# Mutating a minibinder against a bacteriocin immunity protein

The target is a bacteriocin immunity protein from Lacticaseibacillus.

Target sequence: MVAIMVSKDEVVQAMERLNTALAESHPNSDTARYVRQTLKNLTNSDGVAFTGTLQTFFNMAPSIKVSDNFAFSETEKALWDKVFSFKQLGSNLWGASL

Starting binder sequence: DPSIDDEDLEDMIQALFDLFDQVLAVLRDDDDDDDDARDRRGYRDIRIQLKYLRRFFKRNPNVPPAVVTMYRLLEAFARQ

Predicted complex (target, then binder):
């Protein structure tokens, strides 16, 4: 029996897709800048540093987005929601429960 | 022109509720542990978010008073 676990690679890929979309559409926004910085930090970290970086993003990103004066396209909203879906997975997110 | 887009206002209110949840999380962790550094980081992150959210009020001077009140409660809490 194989438990379904979300890997670091899946999280990074979702963040990469969001980063690419925002860099194209809103390159000078604080939201795009924060997504880019988060992607860099996730890619360069592991373990507790990785999970802490991701949790900080979930806490901070909505406030930063609201501070920016743009609306998401449908594509951007879907990519944003995909990244935020990992917040709901809790202990399955890292495989660290073992 | 001077009125707030309903979707923008809803997003702001949701961000404020998320901040209240973060305050509650900081308060729960404070009860379990004497780690002052962790507590200060939690308050610092809340303060940074409030700094970003202040821009919303600069762009939208006609924000309902209840939303201003929510923001000010969070600001007072983060000033600890």
């Amino acid at each position: 029996m194989v438990a379904i676990m979300v890997s670091k690679d899946e999280v990074v890929q979702a963040m990469e897709r969001l980063n690419t979309a925002l860099a194209e559409s809103h390159p000078n926004s604080d939201t795009a800048r924060y997504v880019r910085q988060t992607l860099k930090n996730l890619t360069n970290s592991d373990g507790v540093a990785f999970t802490g970086t991701l949790q900080t993003f979930f806490n901070m990103a909505p406030s930063i987005k609201v501070s920016d004066n743009f609306a998401f396209s449908e594509t951007e909203k879907a990519l944003w929601d995909k990244v935020f879906s990992f917040k709901q997975l809790g202990s399955n997110l890292w495989g660290a429960s073992l | 022109d001077p009125s707030i887009d309903d979707e923008d206002l809803e997003d702001m209110i949701q961000a404020l509720f998320d901040l209240f949840d973060q305050v509650l999380a900081v308060l729960r962790d404070d009860d379990d542990d004497d780690d002052d550094a962790r507590d200060r980081r939690g308050y610092r992150d809340i303060r940074i978010q409030l700094k970003y959210l202040r821009r919303f009020f600069k762009r939208n001077p006609n924000v309902p008073p209840a939303v201003v009140t929510m923001y000010r409660l969070l600001e007072a809490f983060a000033r600890q």

All structures and binding effects here are computed estimates that await experimental confirmation.

## L19F and Q22M

With L19F and Q22M, predicted binding is looser than for the starting design, which remains the baseline. The binder shifts, laying F19 against target N59 and M60. Methionine cannot reproduce the hydrogen bond from binder Q22 to the target's N59 backbone, a possible cause of the loss.

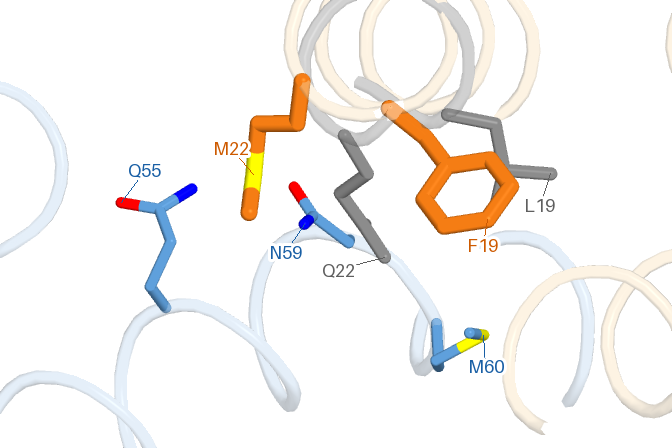
Q22M and L19F, with the old binder overlaid on the new pose: old side chains gray, new orange, and target Q55, N59 and M60 blue. Only one of the repeated predictions is pictured each time, with dashes for its possible hydrogen bonds; a bond that most other predictions lack is treated as absent in the text.

## L19I, D31A, D45L and N62V

The L19I, D31A, D45L and N62V mutant is predicted to bind far less tightly than the baseline. The binder shifts, Q22 leaves target N59, and L45 only grazes target M60, where aspartate rested. Binder positions 31 and 62 make no lasting contact, so the other mutations are likelier causes.

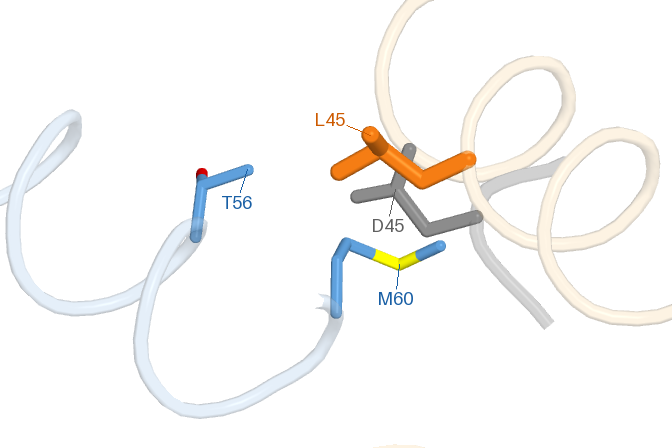
D45L beside target T56 and M60.

## D11S, L19E, I48V and F56Y

Under D11S, L19E, I48V and F56Y, modelled binding is far worse. In the baseline, binder I48 and F56 make hydrophobic contact with target M60 and V66 respectively. Shortening one and adding a hydroxyl to the other might spoil this fit, but no reliable placement emerges to check.

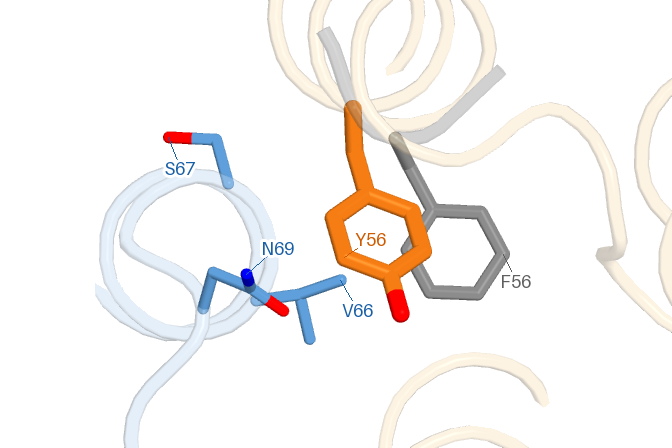
F56Y beside target V66, S67 and N69.

## M12L and Q49S

With M12L and Q49S, the complex is predicted to form more readily, and this mutant becomes the baseline. Binder L12 preserves the contact with target V66. On helix 2, S49 gives up glutamine's hydrogen bond to target S63, while binder D45 gains one to target N59 and binder D11 pairs with target K65. The small serine may let its neighbors settle, although neither mutation is tested alone.

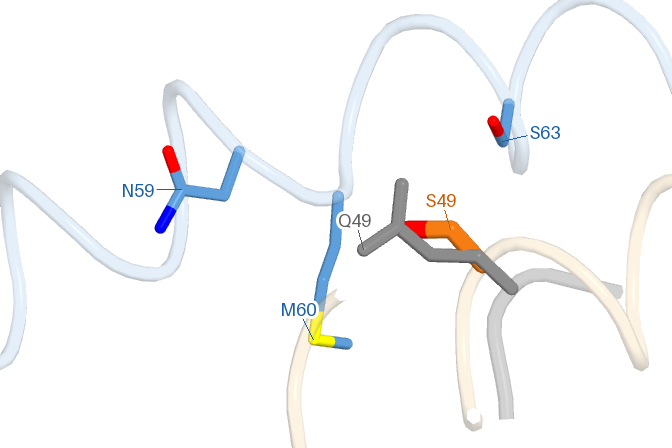
Q49S beside target N59, M60 and S63.

## D8A and D18T

D8A and D18T give a far looser predicted complex. Alanine removes binder D8's hydrogen bond to target N69. Binder T18 settles against target N59, which loses its hydrogen bonds to binder Q22 and D45. The added contact seems a poor exchange for these polar links.

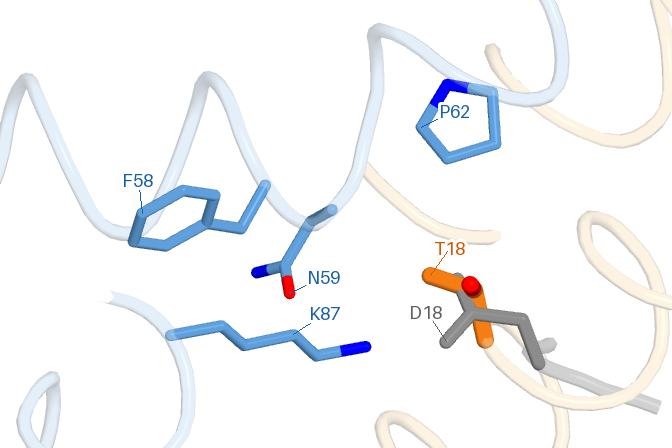
D18T beside target F58, N59, P62 and K87.

## D11P, R41K, D45E and S49E

The D11P, R41K, D45E and S49E mutant is expected to bind much less tightly. Binder K41, E45 and E49 all form hydrogen bonds with the target, but P11 forfeits the salt bridge to target K65. Proline also lacks a backbone amide hydrogen and may destabilize helix 1.

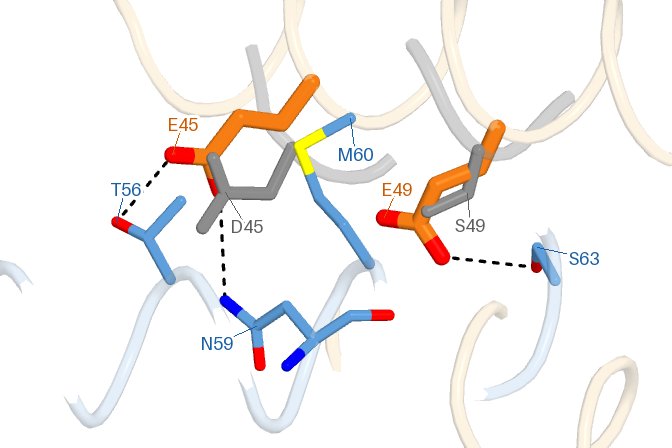
D45E and S49E beside target T56, N59, M60 and S63.

## A15F and R59Y

Under A15F and R59Y, computed binding is far worse, and the binder's placement is uncertain. Baseline A15 fits against target P62, where a phenyl ring may be too large. Tyrosine may also miss the hydrogen bond that binder R59 donates to the target's S67 backbone.

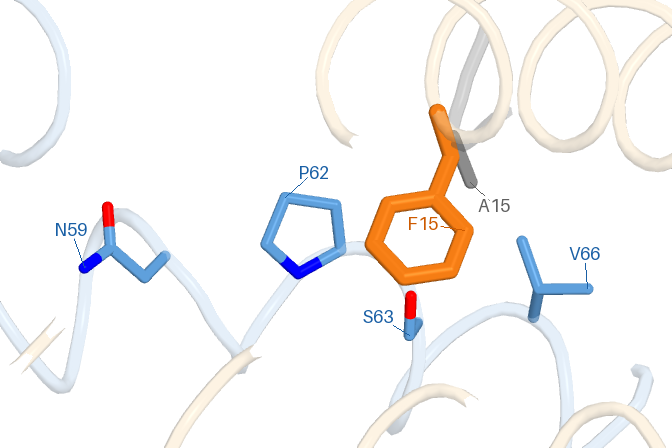
A15F overlaid on the earlier pose, beside target N59, P62, S63 and V66.

## D8Q, D11E, D39I and N62K

With D8Q, D11E, D39I and N62K, the complex is expected to form more readily, and all four mutations join the baseline. Binder Q8 retains the hydrogen bond to target N69. E11 keeps the salt bridge to target K65 and now also lies against it, plausibly because glutamate reaches farther. Binder I39 and K62 stay off the interface, though indirect contributions remain possible.

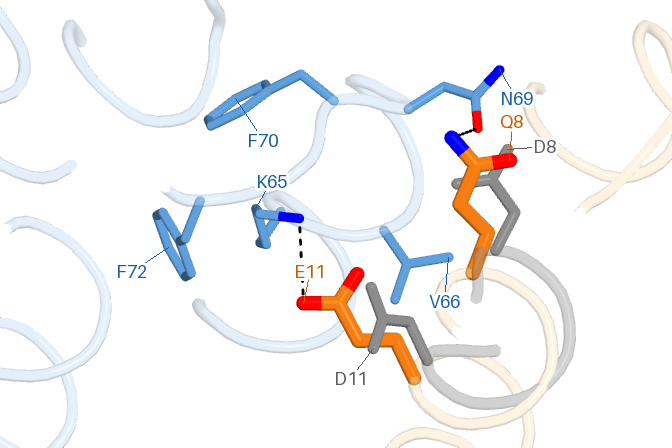
D11E and D8Q beside target K65, V66, N69, F70 and F72.

## L19K, S49H, L53I and R59M

L19K, S49H, L53I and R59M make predicted binding far looser, leaving no dependable structure. Baseline L19, S49 and L53 all lie near target S63, where a charge, a ring and altered branching may be hard to accommodate. Methionine also cannot donate binder R59's hydrogen bond.

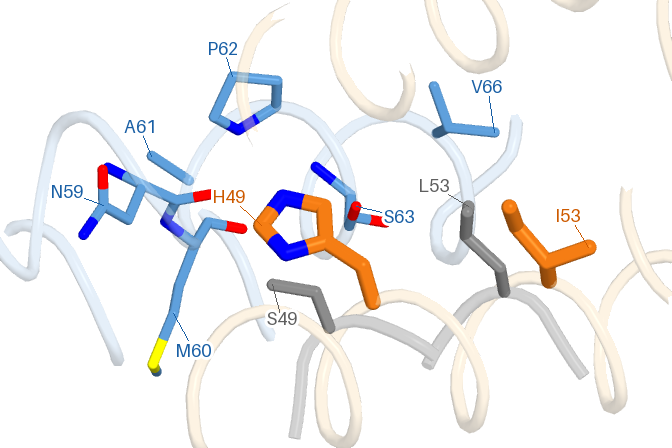
S49H and L53I overlaid on the earlier pose, beside target N59 through S63 and V66.

## I4L, D29A, D31A and R72E

The I4L, D29A, D31A and R72E mutant is predicted to bind about as tightly as the baseline, which is retained. None of these binder positions touches the target consistently, before or after, which probably explains why even a charge reversal is tolerated.

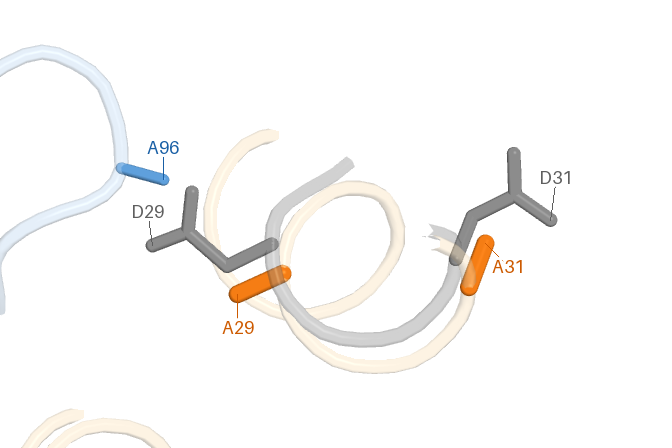
D29A and D31A, shown with target A96.

## E11D and D18S

Under E11D and D18S, predicted binding is much worse. Binder D11 still pairs with target K65, but S18 trades aspartate's salt bridge to target K87 for hydrogen bonds to the target backbone at F58 and N59. Binder L12 and D45 also lose hold of target V66 and T56 respectively. The missing charge at 18 is a plausible cause.

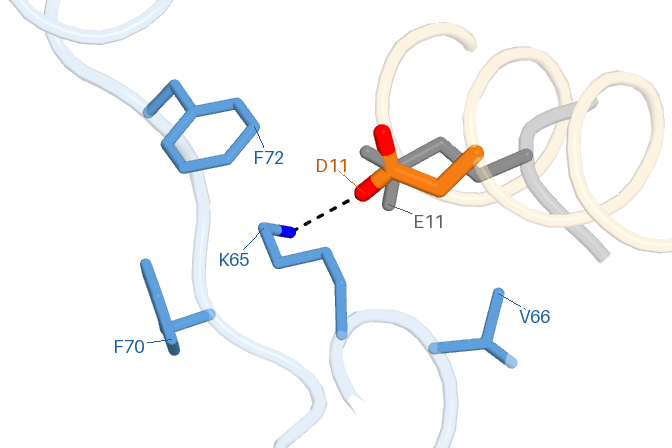
E11D beside target K65, V66, F70 and F72.

## E11R, D18H, L19F and R55E

With E11R, D18H, L19F and R55E, the complex is predicted to form far less readily, and its geometry is unresolved. Baseline E11, D18 and R55 pair with target K65, K87 and D30 respectively. Reversing the charges at 11 and 55 probably turns attraction into repulsion, while H18 removes an acid.

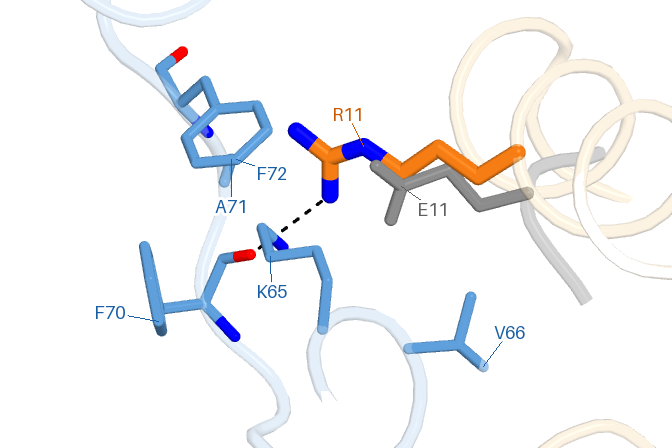
E11R beside target K65, V66, F70, A71 and F72.

## F17N and D45L

F17N and D45L loosen the predicted complex. Binder L45 still rests against target T56 and M60 but cannot make aspartate's hydrogen bonds to target T56 and N59, suggesting that shape alone is insufficient here. Binder position 17 lies outside the interface, so any effect there is presumably indirect.

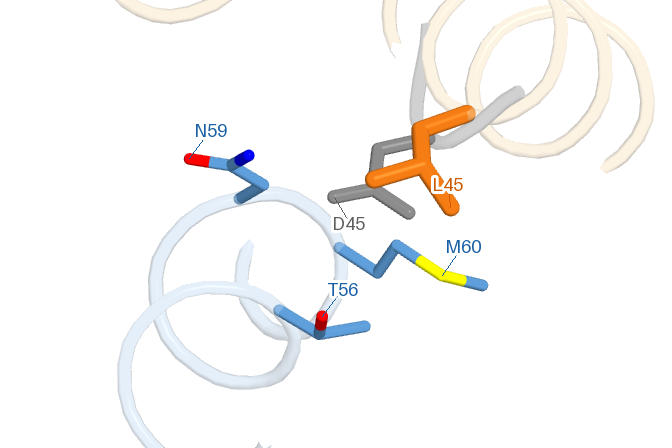
D45L beside target T56, N59 and M60.

## Y52D and R55Y

The Y52D and R55Y mutant is expected to bind far less tightly and cannot be placed reliably. Baseline Y52 spans target D30, I64 and S67. Aspartate would replace that broad ring with a negative charge near target D30, just as R55Y removes that residue's positive partner.

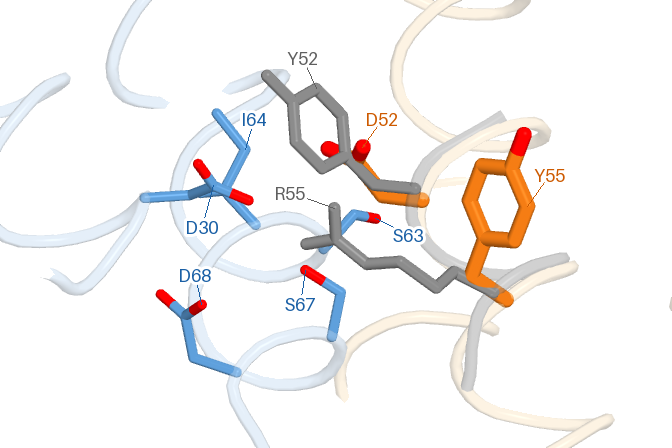
Y52D and R55Y overlaid on the earlier pose, beside target D30, S63, I64, S67 and D68.

## F20R and D45F

Under F20R and D45F, modelled binding is far worse. Like leucine, binder F45 meets target T56 and M60 without aspartate's hydrogen bonds. Binder position 20 has no lasting target contact, but exchanging its hydrophobic ring for a charge may disturb the fold.

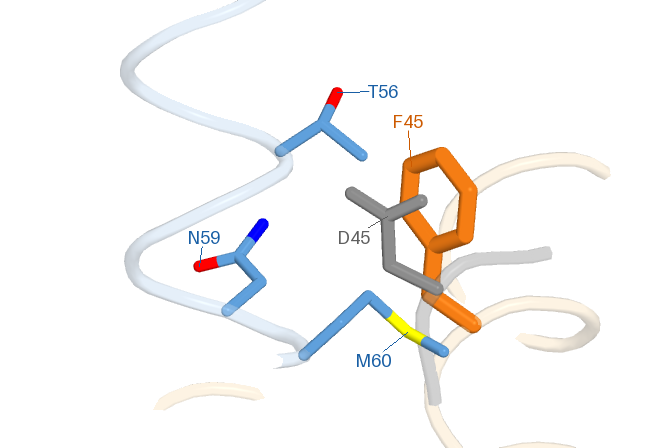
D45F beside target T56, N59 and M60.

## L19P and Y52Q

With L19P and Y52Q, the complex is expected to form much less readily. Binder Q52 only skims target I64 and S67, which tyrosine covered, and R55 loses its salt bridge to target D30. Binder P19 reaches target N59 but may distort helix 1, where Q22 loses its hydrogen bond.

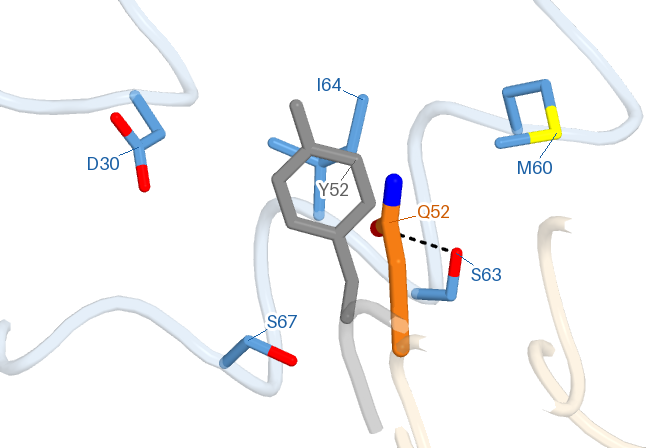
Y52Q beside target D30, M60, S63, I64 and S67.

## R41N, S49N, R55P and N60H

R41N, S49N, R55P and N60H give looser predicted binding. Binder N49 gains a hydrogen bond to target S63, but D45 loses those to target T56 and N59. Binder P55 abandons the salt bridge to target D30 and may strain helix 2. Binder positions 41 and 60 have little contact to lose.

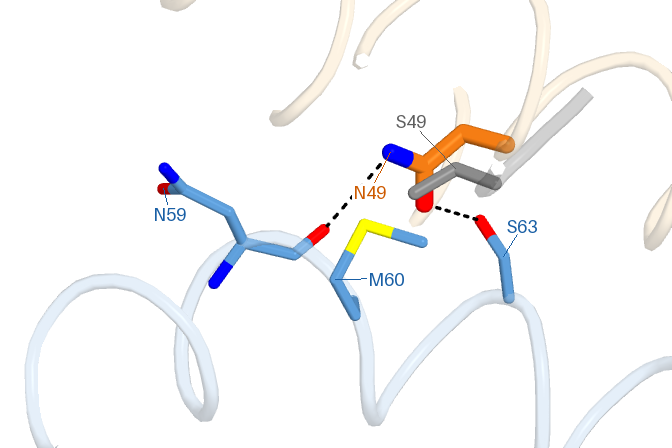
S49N beside target N59, M60 and S63.

## What this target wants from a binder

The best design carries D8Q, D11E, M12L, D39I, Q49S and N62K, and is predicted to bind far better than the start.

Final binder sequence: DPSIDDEQLEELIQALFDLFDQVLAVLRDDDDDDDDARIRRGYRDIRISLKYLRRFFKRNPKVPPAVVTMYRLLEAFARQ

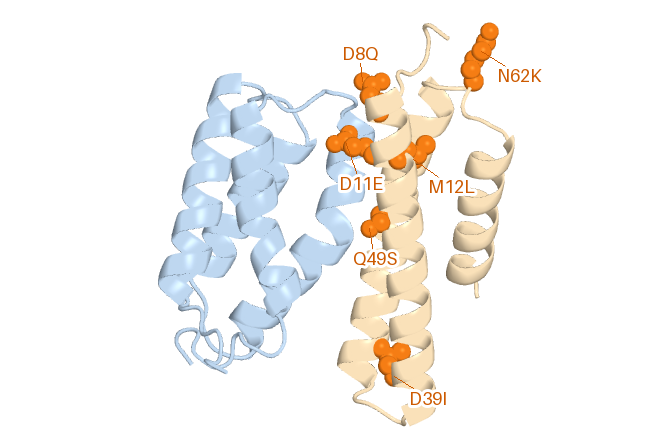
The final complex, with the target pale blue, the binder pale orange and the mutated side chains as orange spheres.

The predictions favor two helices presenting a hydrophobic patch flanked by polar contacts. Binder L12, L53 and F56 surround target V66, the small A15 meets target P62, I48 meets target M60, and the aromatic Y52 covers target I64 and S67.

Around this patch, they favor acids at binder positions 11 and 18 for target K65 and K87, and arginine at 55 for target D30. Hydrogen bonds link binder Q8 to target N69, D45 to target T56 and N59, and Q22 and R59 to the target backbone. A small serine appears to suit binder position 49.

They disfavor prolines within these helices, broken charge pairs, hydrophobic replacements for binder D45 and loss of the Y52 ring. Because every mutant combines several mutations, these preferences for individual positions remain inferences.